# Nanobody design against a YdhG-like domain-containing protein

Target, a YdhG-like domain-containing protein: MEKYNSFEEYIKPQSQRGREMLIELRSLILEAAPNVIESMGYGSPAFDLIPNAKLNDKIMLGGFKNHVSFYPHKDTIKVFKEELIPYKVLESTIQFSYKKDIPKDLVKRMVIHRFNKVNQK

Starting nanobody, numbered sequentially: QVQLVESGGGLVQAGGSLRLSCAVSGRTSSIHAMGWFRQAPGKEREFVATIRWSDGITLYADSVKGRFTISRDTAKNMVFLQMNSLKIEDTALYYCAVIDREEGGPRVFPDLYNYWGQGTQVTVSS

Computed backbone of the complex, before any changes:
């Protein structure tokens, strides 16, 4: 059994800023792709882009001490690399510092891109 | 202070098998999970397998599922990767990594892993 069984359980031990940012990211994902299925993948919030999604077909979130991580997939990160310059980006990870606002329109466009990529092939 | 040392890499024919080992030494208060990642020349580092330390729950990348098995020895602070039915595409430098504190994110992503080994080379020939 995973440590957390729901988004609400996952955010409960997070800092106030971490909870705010995770809630905002969840809302942006659901707004951009309303047909995703929420789950808890490997102990973290996950959004299945297709039924019975495997890891590659999930968008995921993570809460950390000083940032939240957004996992929209490496292919989507590559497409948006120029707009991501202000943020710390790893191969499959975008880190949103607690000191910055979440770029709402950019996040939604990345979610739409990933959803369409997985569902349109 | 924390050191991870991989071993067991080498040259093997396609269809063959190898077993990788990784030992954790130094000052760590606990191990929460360990994982294997790999990087082929000119490619990005990719997730291979992870194991949760407390209960042994595993996860595999789709490309290795059914062929690779991760296991642990909690008494020796070691993690292993049994690699069967090897393919040329499995050629890469294999890294072990550890999460030494309670984590908040998915164990399949490298940003959770606090310490990394130097890697052991696996080369699969036809």
């Amino acid at each position: 059994m995973e440590k957390y069984n729901s988004f609400e359980e996952y955010i409960k031990p997070q800092s106030q800023r971490g909870r705010e940012m995770l809630i905002e990211l969840r809302s942006l994902i659901l707004e951009a792709a309303p047909n995703v299925i929420e789950s808890m993948g490997y102990g973290s919030p996950a959004f299945d882009l297709i039924p019975n999604a495997k890891l590659n077909d999930k968008i995921m979130l993570g809460g950390f001490k000083n940032h939240v991580s957004f996992y929209p997939h490496k292919d989507t990160i590559k497409v948006f690399k120029e707009e991501l310059i202000p943020y710390k980006v790893l191969e499959s990870t975008i880190q949103f510092s607690y000191k910055k606002d979440i770029p709402k329109d950019l996040v939604k466009r990345m979610v739409i891109h990933r959803f369409n990529k997985v569902n349109q092939k | 202070q924390v050191q991870l040392v991989e071993s067991g890499g080498g040259l093997v024919q396609a269809g063959g098998s190898l077993r990788l080992s990784c030992a954790v030494s130094g000052r760590t208060s606990s191990i929460h999970a360990m994982g294997w990642f790999r990087q082929a020349p000119g490619k990005e580092r990719e997730f291979v397998a992870t194991i949760r330390w407390s209960d042994g729950i595993t996860l595999y990348a789709d490309s290795v599922k059914g062929r690779f098995t991760i296991s642990r020895d909690t008494a020796k602070n070691m993690v292993f990767l049994q690699m069967n039915s090897l393919k040329i595409e499995d050629t890469a430098l294999y890294y072990c990594a550890v999460i030494d504190r309670e984590e908040g994110g998915p164990r399949v992503f490298p940003d959770l892993y606090n310490y990394w080994g130097q890697g052991t080379q696996v080369t699969v020939s036809s």

All structures and outcomes here are computed predictions, and none has been confirmed by experiment.

## CDR2 and the center of CDR3

Trial 1 makes L59->I/P106->W in the nanobody. L59 in CDR2 rests on target Y42, and P106 in CDR3 sits against target S44, M60 and Y71. The pair is computed to be unfavorable, so the starting design remains the parent sequence. No reliable binding pose emerges. Tryptophan may be too large for the proline's site, though its effect is not isolated.

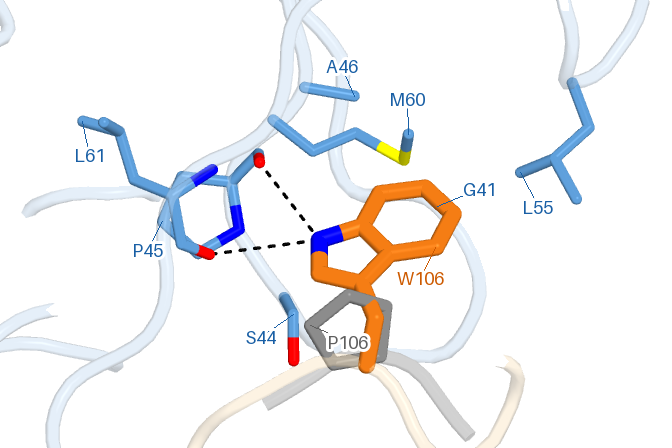
P106->W near target S44, L55 and M60, with the old side chain gray, the new one orange and target residues blue. Only one of the repeated predictions is pictured each time, with dashes for its possible hydrogen bonds; the text goes by what most predictions agree on, which may be fewer bonds.

Trial 2 tests R52->K/F109->G. R52 in CDR2 forms a salt bridge with target E2 and hydrogen-bonds to the target's M1 backbone, while F109 touches target M60, Y71 and S92. The predicted loss is large. The complex becomes uncertain, plausibly because removing the ring leaves a hydrophobic patch uncovered, although lysine may contribute.

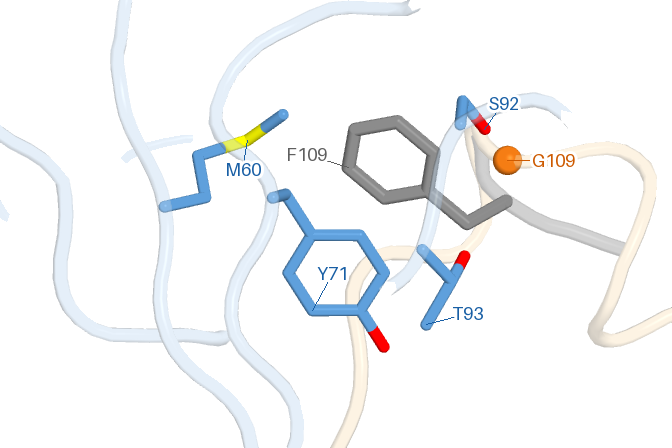
F109->G beside target M60, Y71, S92 and T93.

Trial 3 introduces L59->F/G104->T. L59 touches target Y42, and the G104 backbone hydrogen-bonds to target Y10 and S44. A predicted gain makes this the parent sequence. F59 covers target Y42 and G43, and framework F47 also meets that tyrosine. T104 keeps the bond to target Y10 and trades S44 for the G63 backbone. Either change could be responsible.

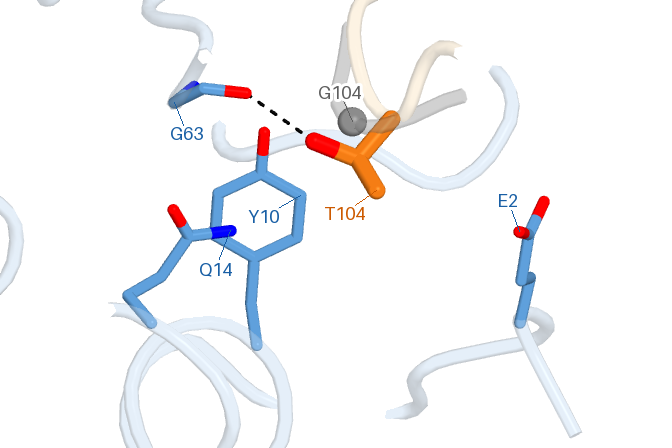
G104->T among target E2, Y10, Q14 and G63.

## The CDR3 flanks and the CDR2 edge

Trial 4 makes E103->F/D111->G. E103 lies against target F64. D111 touches target L90 and hydrogen-bonds to target T93 and the S92 backbone, close to the like-charged E91. The result is computed to be strongly unfavorable, and the nanobody cannot be placed reliably. Losing the aspartate's bonds may outweigh any relief from repulsion.

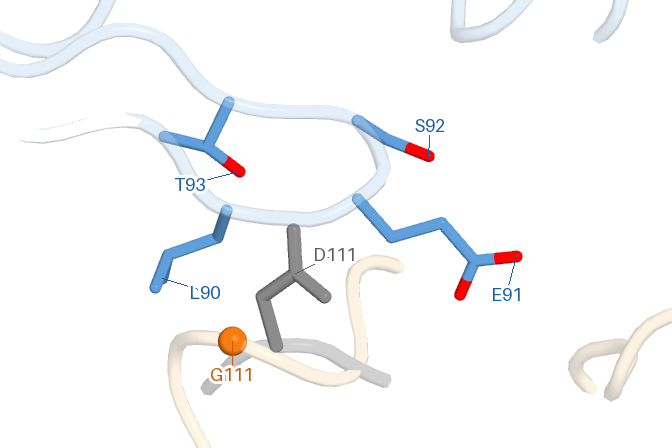
D111->G beside target L90, E91, S92 and T93.

In trial 5, R52->T/F59->Y replaces an arginine that now only grazes target M1 and E2, and a ring lying on target Y42 and G43. The prediction is essentially unchanged, and the parent sequence stays. T52 has no stable partner, while Y59 keeps the ring contacts and adds a bond to the target's G43 backbone. Both changes may be neutral, or they may offset each other.

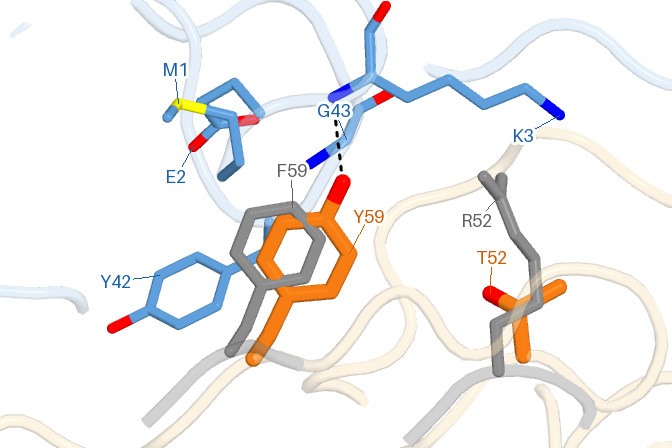
F59->Y and R52->T near target M1, E2, Y42 and G43.

## Around target S44 and Y10

Trial 6 changes only P106->A, where proline meets target S44, M60 and Y71. This brings a predicted loss. The A106 backbone hydrogen-bonds to target S44, but the ring's packing is gone, and nanobody F109 loses target S92. Proline probably supplies both nonpolar surface and a useful constraint on the loop.

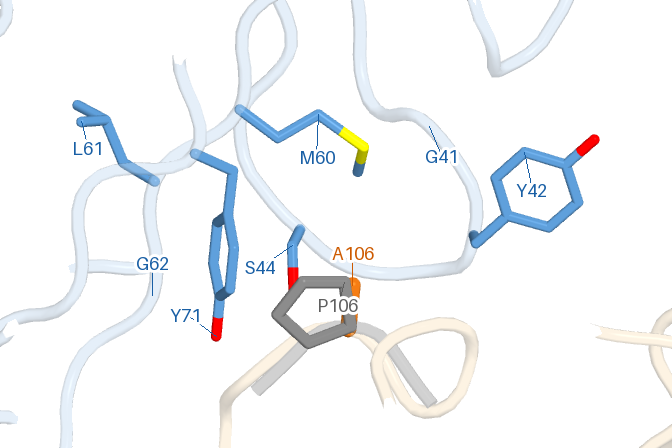
P106->A facing target S44, M60 and Y71.

Trial 7 combines G105->Y/L112->V. G105 brushes target Y10, S44, G63 and F64, and L112 leans on target F64. The combination is computed to be unfavorable. Both new residues touch that phenylalanine, but framework contacts with target K74 and Y42 disappear, as does the bond from T104 to target G63. This suggests that the nanobody shifts on the surface.

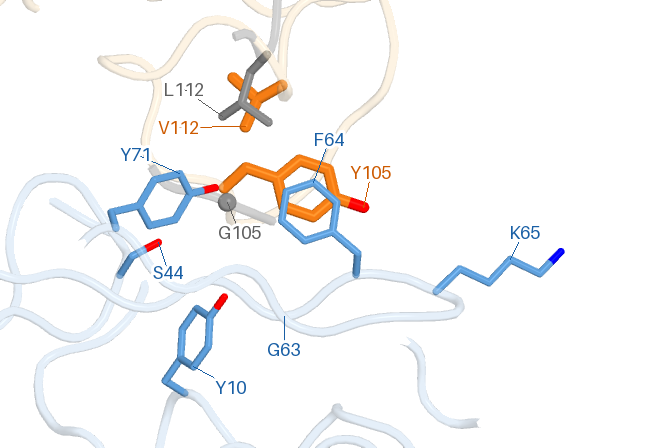
G105->Y and L112->V around target Y10, S44, F64 and Y71.

Trial 8 tests F59->R/T104->E. F59 covers target Y42 and G43, while T104 bonds to target Y10 and G63. The outcome is a predicted loss, even though R59 forms a salt bridge with target E2 and E104 forms one with target K3. The contacts do not readily explain this; the charge pairs may fail to repay the cost of shedding water.

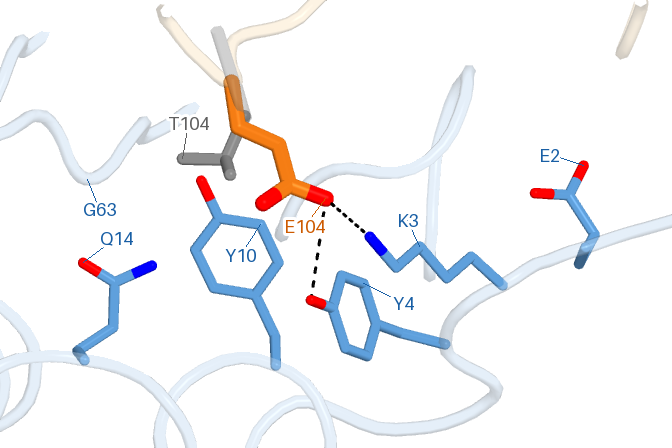
T104->E near target E2, K3, Y10 and G63.

Trial 9 makes E102->D/T104->N. E102 has no lasting target contact, and T104 bonds to target Y10 and G63. The pair is computed to be favorable and enters the parent sequence. D102 remains unengaged, N104 keeps only the backbone bond to target Y10, and D111 gains packing against target T93. These small differences leave the cause unclear.

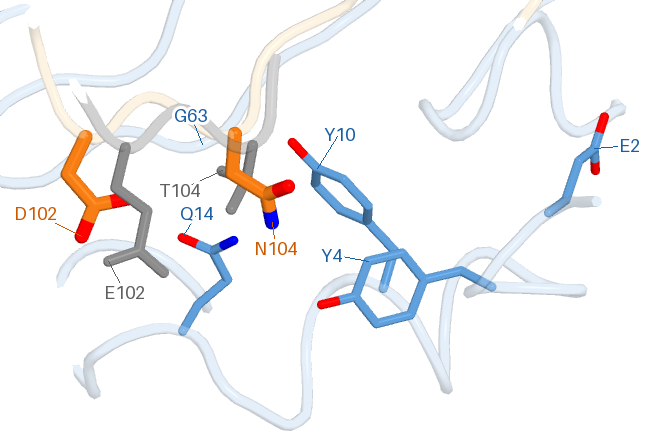
T104->N and E102->D with target E2, Y10, Q14 and G63.

Trial 10 introduces P106->Y alone, replacing the ring that sits on target S44, M60 and Y71. A large predicted loss follows. Y106 retains those neighbors, reaches target G41 and Y42, and bonds to the target backbone at S44 and P45, while D111 loses its packing on target T93. With alanine also unfavorable, proline's shape and rigidity seem to matter more than added contacts.

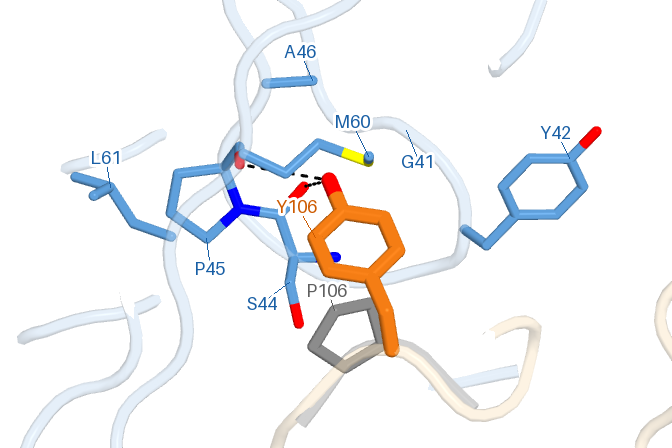
P106->Y among target G41, Y42, S44, P45 and M60.

## The rim at target Y42, F64 and T93

Trial 11 makes T58->S/F59->V in CDR2. T58 skims target M1, and F59 now lies against target E2 and Y42. The changes are computed to be unfavorable. S58 makes no persistent contact and V59 reaches only target Y42, suggesting that a short, branched side chain covers too little of this surface.

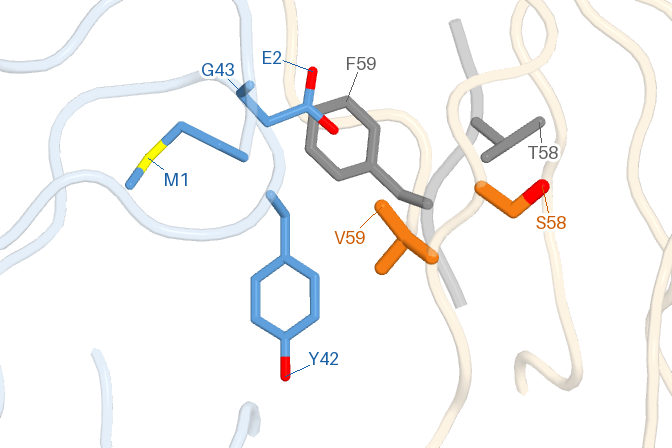
F59->V and T58->S beside target M1, E2, Y42 and G43.

Trial 12 tests E103->R/D111->S. E103 touches target F64, while D111 rests on target L90 and T93 and hydrogen-bonds to target S92 and T93. The predicted loss is large, with no dependable pose. Serine may be unable to reproduce the aspartate's bonds, but position 103 changes too, as it does in trial 4.

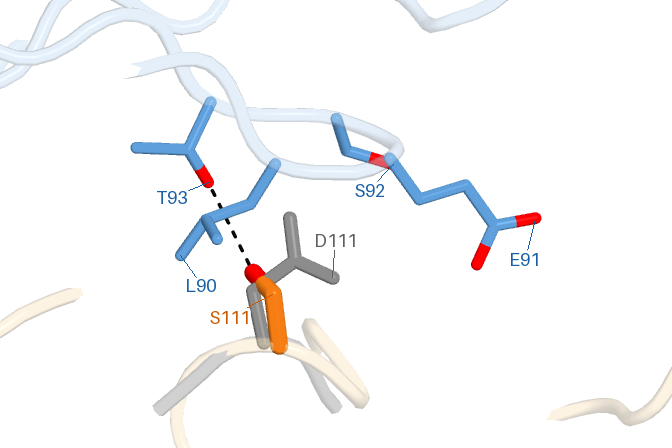
D111->S next to target L90, E91, S92 and T93.

Trial 13 changes only L112->Q, where leucine contacts target F64. It yields a predicted gain and is carried forward. Q112 only grazes target F64 and Y71, and D111 loses both its closeness to target E91 and its packing on target T93. Reduced repulsion may help, or a polar residue may better suit this edge.

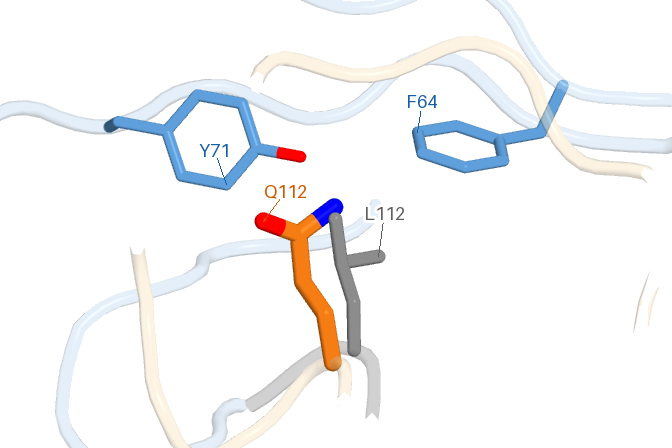
L112->Q beside target F64 and Y71.

## The target's N-terminus and Y42 loop

Trial 14 introduces R52->N/R107->Q. R52 sits near the like-charged target K3, and R107 has no regular partner. The pair is computed to be unfavorable. Neither replacement engages the target steadily, and Q112 gains a bond to target T93, so the contacts offer little explanation. Longer-range electrostatics may be involved.

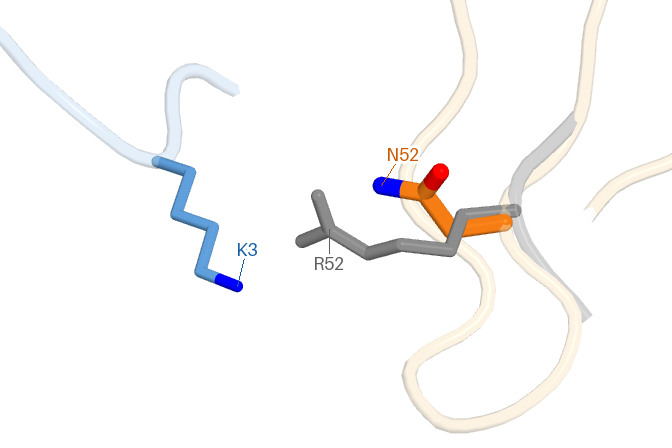
R52->N near target K3.

Trial 15 makes E103->A/G105->S. E103 lies on target F64, and the G105 backbone bonds to target S44. With a predicted gain, this becomes the parent sequence. A103 merely brushes target E2, whereas S105 hydrogen-bonds to target E2, G43 and S44. Both R52 and R107 now form salt bridges with target E2. Serine plausibly organizes this network, though removing the negative charge at 103 could also let that glutamate approach.

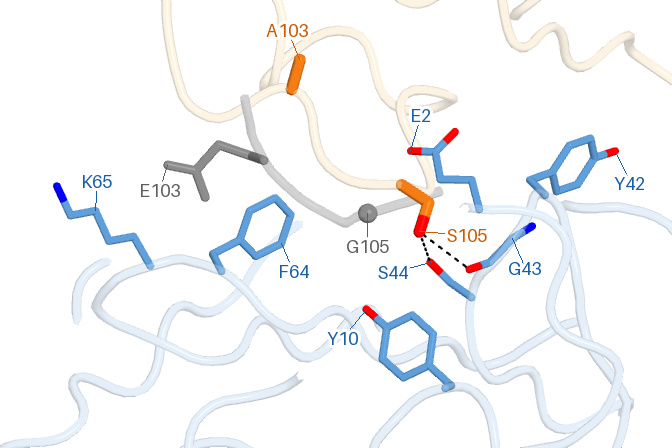
G105->S and E103->A around target E2, G43, S44 and F64.

Trial 16 tests F59->L/S105->F. F59 covers target E2, Y42 and G43, and S105 bonds to target E2, G43 and S44. The result is computed to be strongly unfavorable. L59 keeps target E2 and Y42, F105 touches only target M1, and both D102 and Q112 leave target F64. A bulky ring at 105 probably disrupts the polar network, although leucine may add to the loss.

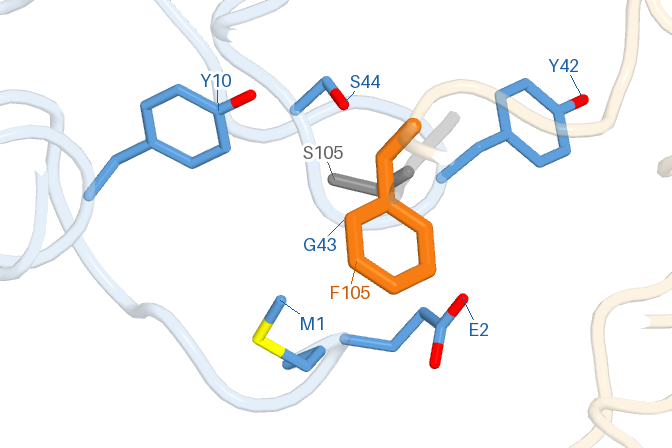
S105->F near target M1, E2, G43 and S44.

Trial 17 combines N104->S/V108->I. N104 touches target F64 and bonds to the target's G63 backbone, while V108 meets target Y42 and L55. The outcome is computed to be about neutral, so the parent sequence stays. S104 keeps target F64 without the bond, and I108 additionally reaches target M60 as F109 loses target L55. These shifts may balance out.

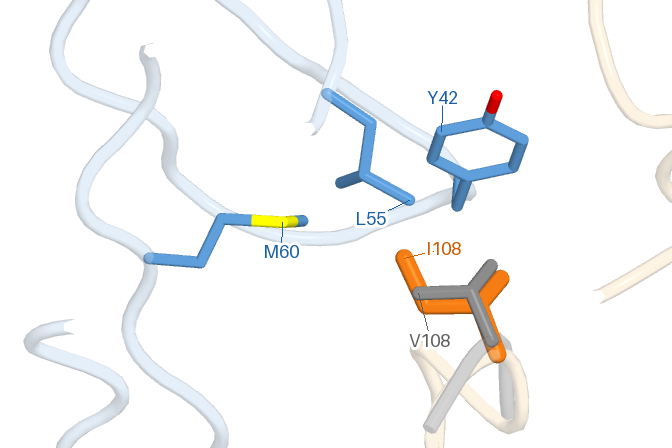
V108->I against target Y42, L55 and M60.

## The interface as a whole

The best design comes from trial 15. It carries L59->F/E102->D/E103->A/G104->N/G105->S/L112->Q and shows a large predicted gain over the start.

Its sequence: QVQLVESGGGLVQAGGSLRLSCAVSGRTSSIHAMGWFRQAPGKEREFVATIRWSDGITFYADSVKGRFTISRDTAKNMVFLQMNSLKIEDTALYYCAVIDRDANSPRVFPDQYNYWGQGTQVTVSS

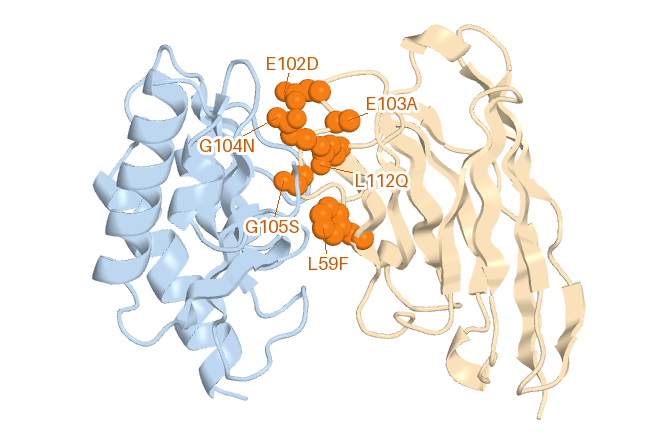
The final complex, with the target pale blue, the nanobody pale orange and side chains that differ from the start as orange spheres.

The predictions favor a nonpolar CDR3 core of P106, V108 and F109 over target Y42, L55, M60 and Y71. Proline at 106 has the most direct support, while isoleucine appears tolerable at 108. In CDR2, an aromatic residue at 59 suits target Y42 and G43.

Around this core, they favor polar contacts: a small serine at 105 for target G43 and S44, arginines at 52 and 107 for target E2, aspartate at 111 for the target's E91 to T93 loop, and glutamine at 112 beside target F64. A compact, uncharged polar residue suits 104. Most of these preferences rest on paired changes and remain inferences.

The predictions argue against replacing P106, putting an aromatic ring at 105, trimming F109 or D111, or charging 59 and 104 together to gain salt bridges.